The target is a CENP-V/GFA domain-containing protein from a fungus of the order Mycosphaerellales, or possibly one domain of it. Its binding site spans several strands and the neighboring helices and loops, and the binder is a nanobody of 118 residues.

Target sequence: MPMTATCHCGSISITAPHLPAYINDCQCGVCHRYGGAWGYYTVDEVSIDRREGASTKKYIWGDRECEFHFCEQCGGVVFWWPTEKGLAKSREMGVNTRMVDPGLLLRVERRWTFVD

Starting nanobody: QVQLVETGGGLVQPGGSLKLSCAASGSISSFNLVGWYRQAPGKQRELVATMYRDGATNSEDSVKGRFTISRDNAKNTVYLQMNSLKPEDTAVYYCNAMSLEDFPEAYWGQGTQVTVSS

Computed backbone of the complex, before any changes:
Amino acid sequence: MPMTATCHCGSISITAPHLPAYINDCQCGVCHRYGGAWGYYTVDEVSIDRREGASTKKYIWGDRECEFHFCEQCGGVVFWWPTEKGLAKSREMGVNTRMVDPGLLLRVERRWTFVD
Amino acid sequence: QVQLVETGGGLVQPGGSLKLSCAASGSISSFNLVGWYRQAPGKQRELVATMYRDGATNSEDSVKGRFTISRDNAKNTVYLQMNSLKPEDTAVYYCNAMSLEDFPEAYWGQGTQVTVSS
Repeated sequence: MPMTATCHCGSISITAPHLPAYINDCQCGVCHRYGGAWGYYTVDEVSIDRREGASTKKYIWGDRECEFHFCEQCGGVVFWWPTEKGLAKSREMGVNTRMVDPGLLLRVERRWTFVD
Repeated sequence: QVQLVETGGGLVQPGGSLKLSCAASGSISSFNLVGWYRQAPGKQRELVATMYRDGATNSEDSVKGRFTISRDNAKNTVYLQMNSLKPEDTAVYYCNAMSLEDFPEAYWGQGTQVTVSS
């Protein structure tokens, strides 16, 4: 059952082939401020789409292995993606499940991660 | 839109060699990563080898010393030299290119079959 995350204005979307095994409501400094609730996939399993002329901006922090992508128009954080440095270690990425129809996620386990 | 087309697959005996080619419809020097993946029947697609824009390479442990990724920017082609082939290398091999500039974009080829069998 595919899962699609879409920013509020509709300009940026990402589709995964299935619901995530769990949703990580990450409480680290960056993620709790963004409201990030991540479903994890690999970069080769997901498809990113955008409307003509639309794009994201990215925020890179800490060890510079991840970049958080937010819609240039509405500001929604739709996904994080590995940087080139991050790809050398892992092909994991995160879809922000806050951008998914909440009715689709009712039975998905939610976890809370507290990191410093 | 960039298109990637793999060629060079085939049937080969254990211990043999093959060289795969991936022709791109656009400039491959503009991508942050190019690489090869493989998928055996009933298994997940797995990374084989990657090459960064600066020419640095990385390979999975199972193919180190046997497989070499290379590229020819003038021909817009990425290669995978496969030596000392084993039956467990049997898979469909896919070319991949990824741009990480302002917006992440990934392109995949349709794949070429490699079969290593007596």

Residues are numbered sequentially along each chain, without an antibody numbering scheme. All structures and outcomes here are predictions, unsupported by experimental affinity measurements.

At the outset, the binder's CDR3 loop lies against the target's strands and reaches its helices, while framework residues Y37 and L47 meet target R91. Each design is compared with the parent sequence, the best one so far, and its changes are kept only if it improves on that parent.

The first design makes the change P104E in CDR3, where proline rests against target H69, F79 and W81. Predicted affinity falls, and no reliable binding arrangement emerges. A charged carboxylate is probably a poor match for this aromatic surface.

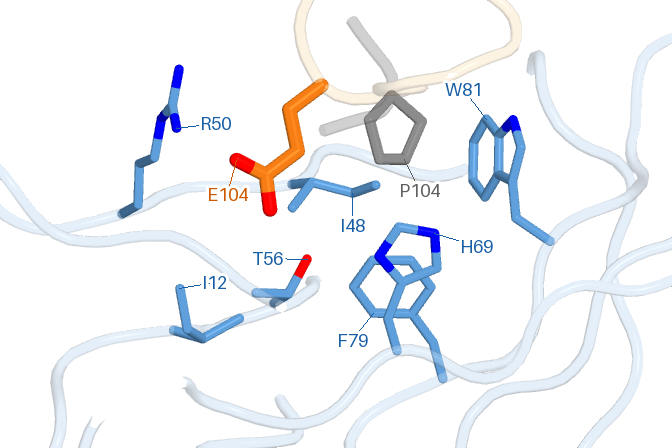
P104E, overlaid on the parent's pose near target H69, F79 and W81, with the old side chain gray, the new one orange and target residues blue. Throughout, dashed lines are the polar contacts of just the one model drawn; a bond that most other predictions lack is treated as absent in the text.

Next come M98H and L100I in CDR3. M98 touches target V43, while L100 lies against E84 and L87 and hydrogen-bonds through its backbone to target K58. The calculation disfavors the pair and cannot place the binder with confidence. Histidine may be too polar beside V43, although both changes could contribute.

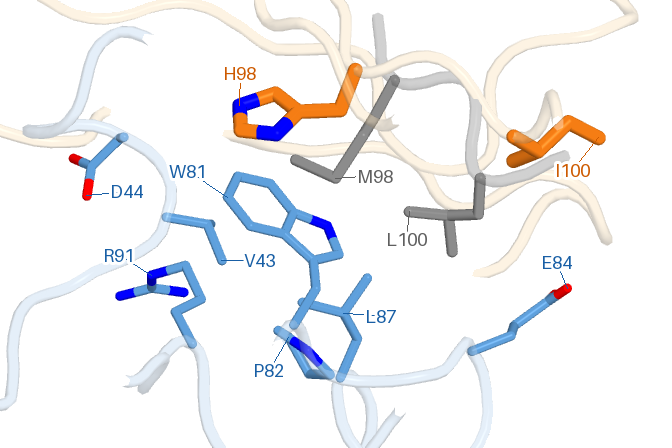
M98H and L100I near target V43, W81, E84 and L87.

L100I is then made alone, replacing the same leucine beside target E84 and L87. This change is expected to enhance affinity and enters the parent sequence. Isoleucine keeps the backbone bond and contacts target W81, T83 and E84, while binder R53 gains a salt bridge to E84. Its branching may suit this spot, and the result points to M98H as the liability in the previous pair.

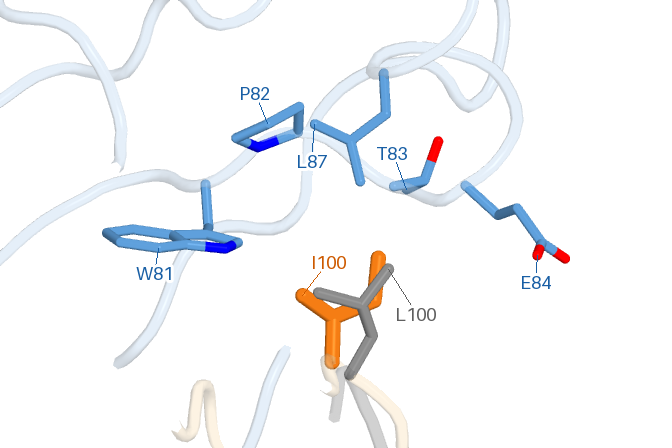
L100I among target W81, T83, E84 and L87.

R53S, in CDR2, replaces the arginine that lies against and pairs with target E84. Predicted affinity drops. Serine finds no lasting contact, and although binder L33 and Y37 gain contacts around target D44, I100 loses its backbone bond. In this setting, the salt bridge may help hold the binder in position.

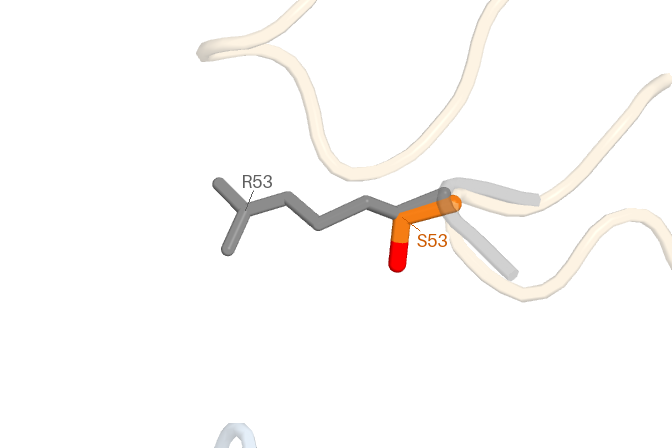
R53S, with the old binder overlaid on the new pose and no target residue near enough to draw.

The next design combines N58K in CDR2 with F103I in CDR3. Binder N58 has no stable contact, whereas F103 sits against target I48, R50 and T56. The calculation favors this design, and both changes are carried forward. The new lysine also lacks a stable partner, but I103 adds target I12 to the old contacts, and binder Y37 and T50 gain hydrogen bonds to R91. A compact aliphatic side chain may fit better, though neither change is tested alone.

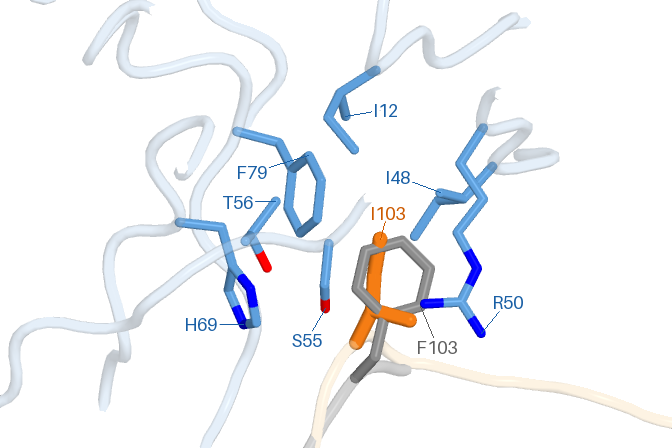
F103I beside target I12, I48, R50 and T56.

T50N, E101L and P104G follow together. Binder T50 hydrogen-bonds to target R91, the E101 backbone bonds to target K58, and P104 covers I48 and the aromatic patch. Predicted affinity falls sharply, leaving no dependable pose. Glycine removes proline's packing surface and rigidity, a plausible cause that cannot be separated from the other changes.

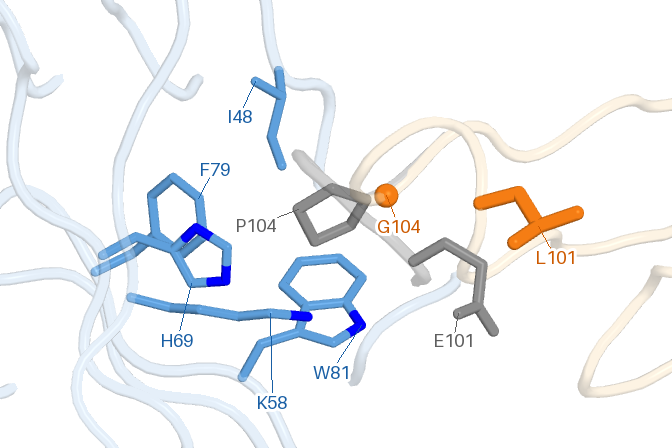
P104G and E101L, overlaid on the parent's pose near target K58, H69, F79 and W81.

Another design pairs I100L with P104S, altering the residue against target T83 and E84 and the proline on the aromatic patch. It is strongly disfavored by the calculation, and its placement is uncertain. Leucine was compatible with the starting interface, so the small, polar serine is the likelier cause.

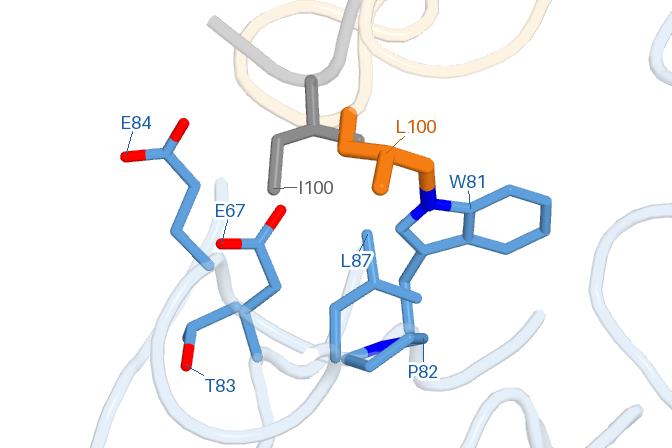
I100L near target W81, T83, E84 and L87.

Y52Q and I100P replace a CDR2 tyrosine touching target A88 and the isoleucine whose backbone bonds to target K58. They are expected to reduce affinity greatly. Q52 contacts L87 and bonds to the A88 backbone, but P100 only grazes target K58, and the hydrogen bonds to R91 disappear. Proline has no backbone NH and restricts the loop's shape, either of which could matter.

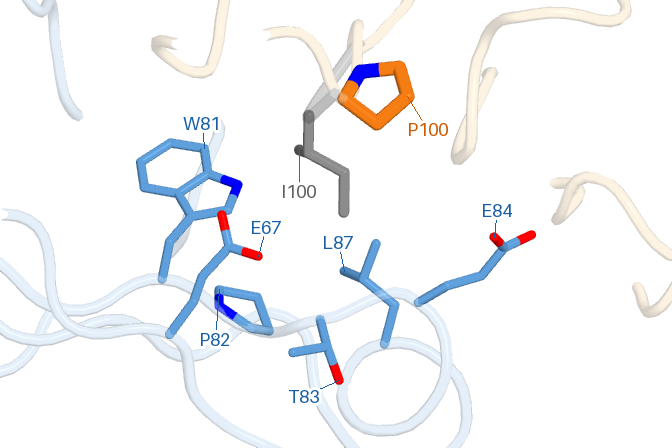
I100P near target W81, T83 and E84.

With R53T and P104Y, the changes fall on the salt bridge to target E84 and the proline against H69, F79 and W81. Predicted affinity falls steeply, and no convincing complex is obtained. Tyrosine may be too bulky for proline's place, and the missing charge pair may add to the cost.

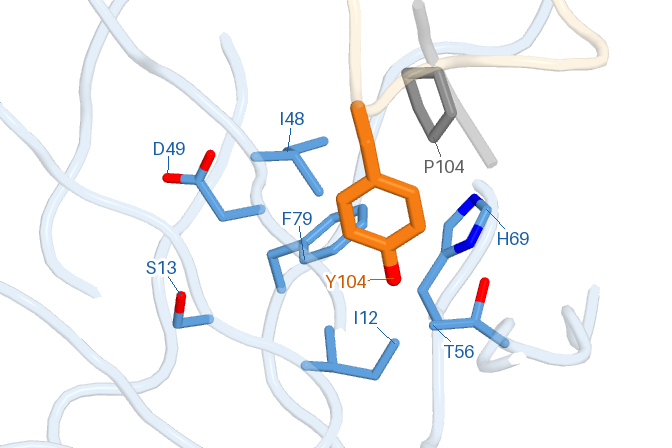
P104Y, overlaid on the parent's pose near target I48, H69 and F79.

I100V shortens the side chain lying against target T83 and E84. The calculation disfavors it. Valine retains the backbone bond but packs against W81 instead, suggesting that it is too short to reach the same surface.

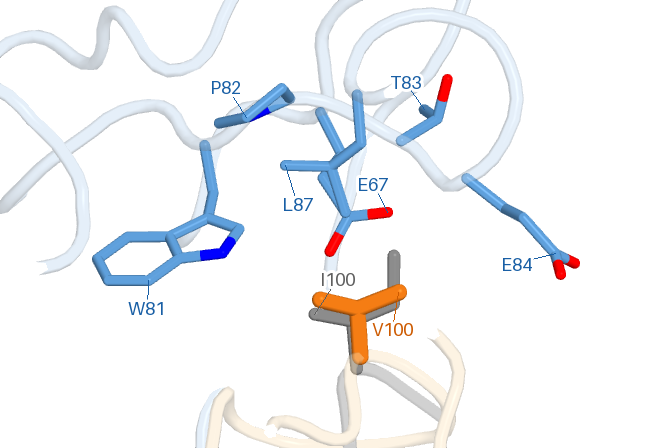
I100V beside target W81, T83 and E84.

L33I in CDR1 is next combined with M98K. L33 touches target L87, and M98 now lies against V43, W81 and L87. A large fall in affinity is predicted, with no well-defined pose. Placing a charge among these nonpolar residues is probably costly, though L33I may share the blame.

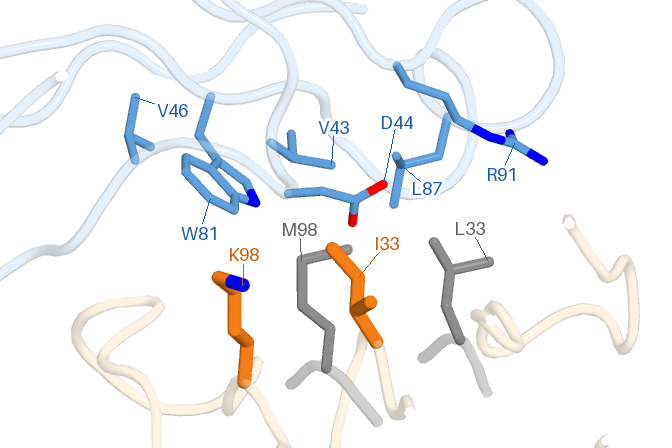
M98K and L33I near target V43, W81 and L87.

The following design joins R53S, I100L and A106Q. R53 pairs with target E84, I100 touches T83 and E84, and A106 in CDR3 has no persistent contact. Predicted affinity rises, and all three changes enter the parent sequence. S53 hydrogen-bonds to E84 through both backbone and side chain, and L100 keeps its bond to target K58, although E101 loses its own. Q106 and framework R45 bond to the target backbone at V43 and D44, respectively. These new anchors may explain why R53S, disfavored alone, is accommodated here.

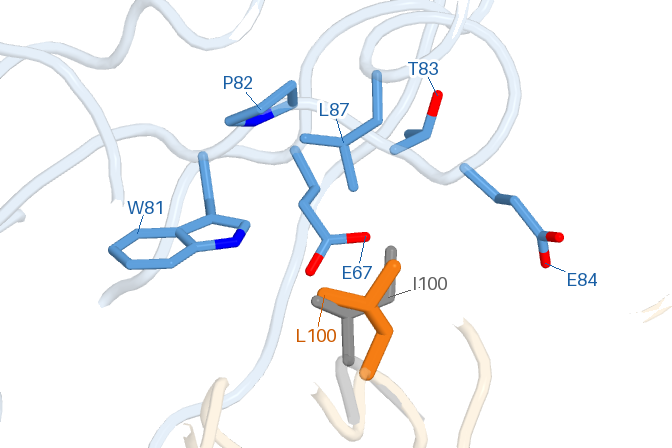
I100L beside target W81, T83, E84 and L87.

S53G, D102E and I103S are then made together. S53 bonds to target E84, D102 forms a salt bridge with R50 and a hydrogen bond with S55, and I103 contacts I12, I48, R50, T56 and F79. The calculation strongly disfavors the set. G53 keeps only the backbone bond, E102 merely brushes target K58 and H69, and S103 bonds to T56. Losing the hydrophobic packing at 103 is a likely contributor.

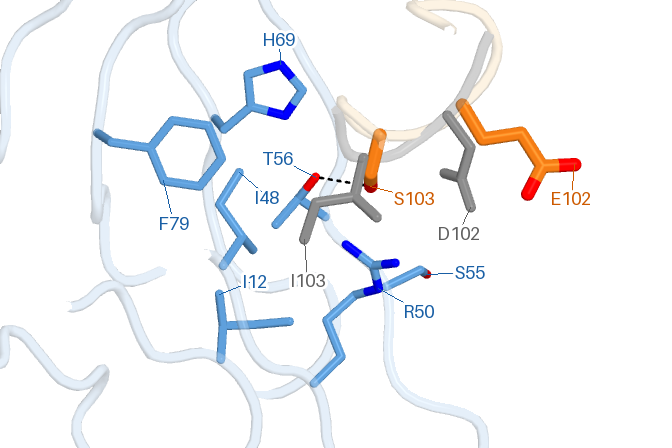
I103S and D102E near target I12, I48, R50 and T56.

N32K, M98W and L100M alter a CDR1 residue that grazes target E84, the methionine against V43 and W81, and the leucine bonded to target K58. This design is expected to reduce affinity substantially. K32 touches E84 without a salt bridge, W98 keeps methionine's partners, and M100 moves onto W81. Backbone bonds involving binder residues 45, 53 and 100 are lost, perhaps because the bulky tryptophan displaces the binder.

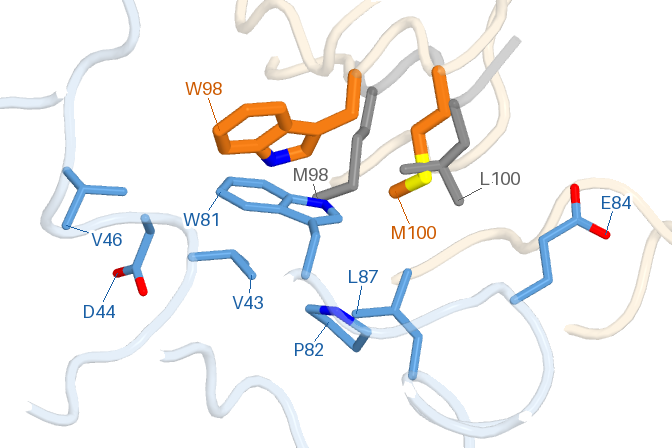
L100M and M98W near target V43, W81, E84 and L87.

S53D and I103L change the serine bonded to target E84 and the isoleucine that reaches I12. Predicted affinity declines. D53 keeps the backbone bond but puts a negative charge beside E84, while L103 loses I12. Repulsion and poorer packing could both contribute.

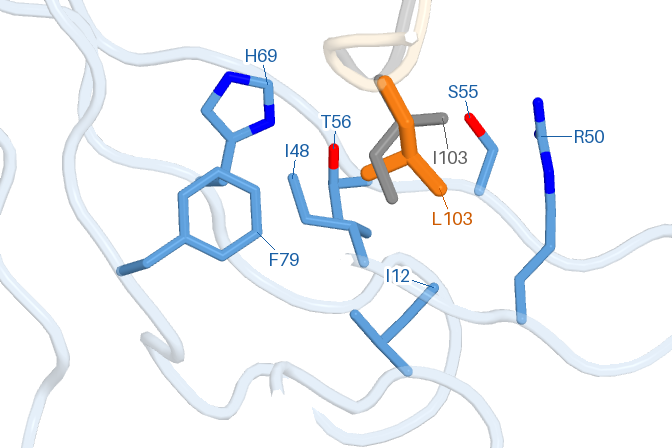
I103L near target I12, I48, R50 and F79.

Y52L and D102G replace the tyrosine against target A88 and the aspartate bonded to R50 and S55. The pair is favored by the calculation and is kept. L52 still touches A88, while G102 only skims target K58, E67 and H69. Binder N32 gains a hydrogen bond to E84 and binder K58 one to the A88 backbone, but T50 loses its bond to R91. The contacts do not clearly explain the gain, though glycine may let the loop relax.

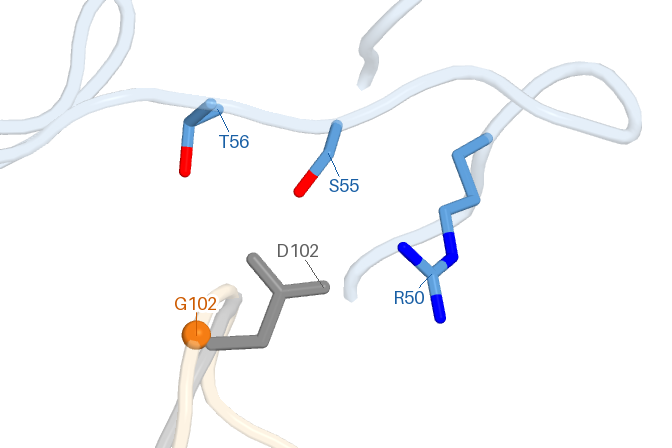
D102G near target R50, S55 and T56.

This design is the best of the series, with a confidently modelled interface and a predicted affinity far above the start. It carries Y52L, R53S, N58K, D102G, F103I and A106Q, with leucine restored at 100.

Final nanobody: QVQLVETGGGLVQPGGSLKLSCAASGSISSFNLVGWYRQAPGKQRELVATMLSDGATKSEDSVKGRFTISRDNAKNTVYLQMNSLKPEDTAVYYCNAMSLEGIPEQYWGQGTQVTVSS

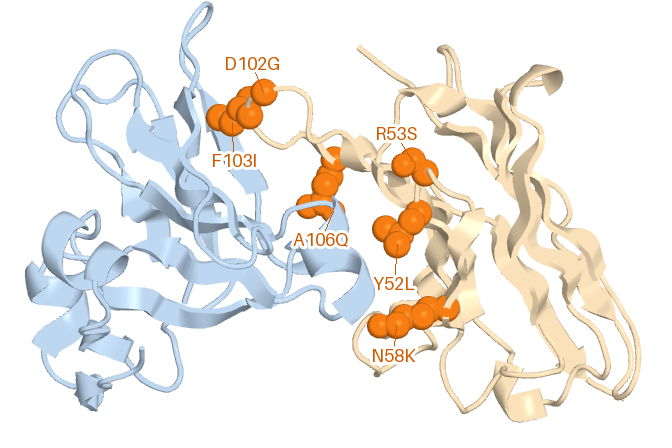
The final complex, with the target pale blue, the binder pale orange and side chains that differ from the start as orange spheres.

For this target, the predictions favor a CDR3 that covers the nonpolar surface with moderately sized side chains: proline at 104 against target H69, F79 and W81, isoleucine at 103 reaching I12 and I48, and methionine at 98 against V43 and W81. Position 100 suits leucine or isoleucine, depending on its neighbors, with its backbone bonded to target K58.

Around this core, the favored design uses polar partners: binder S53 and N32 for target E84, E105 for R50, Y37 for R91, and Q106 and R45 for the backbone at V43 and D44. The predictions argue against replacing P104, placing charged or bulky residues at 98, using proline or valine at 100, making 103 small and polar, or setting an acid beside target E84, although several of these warnings rest on combined changes.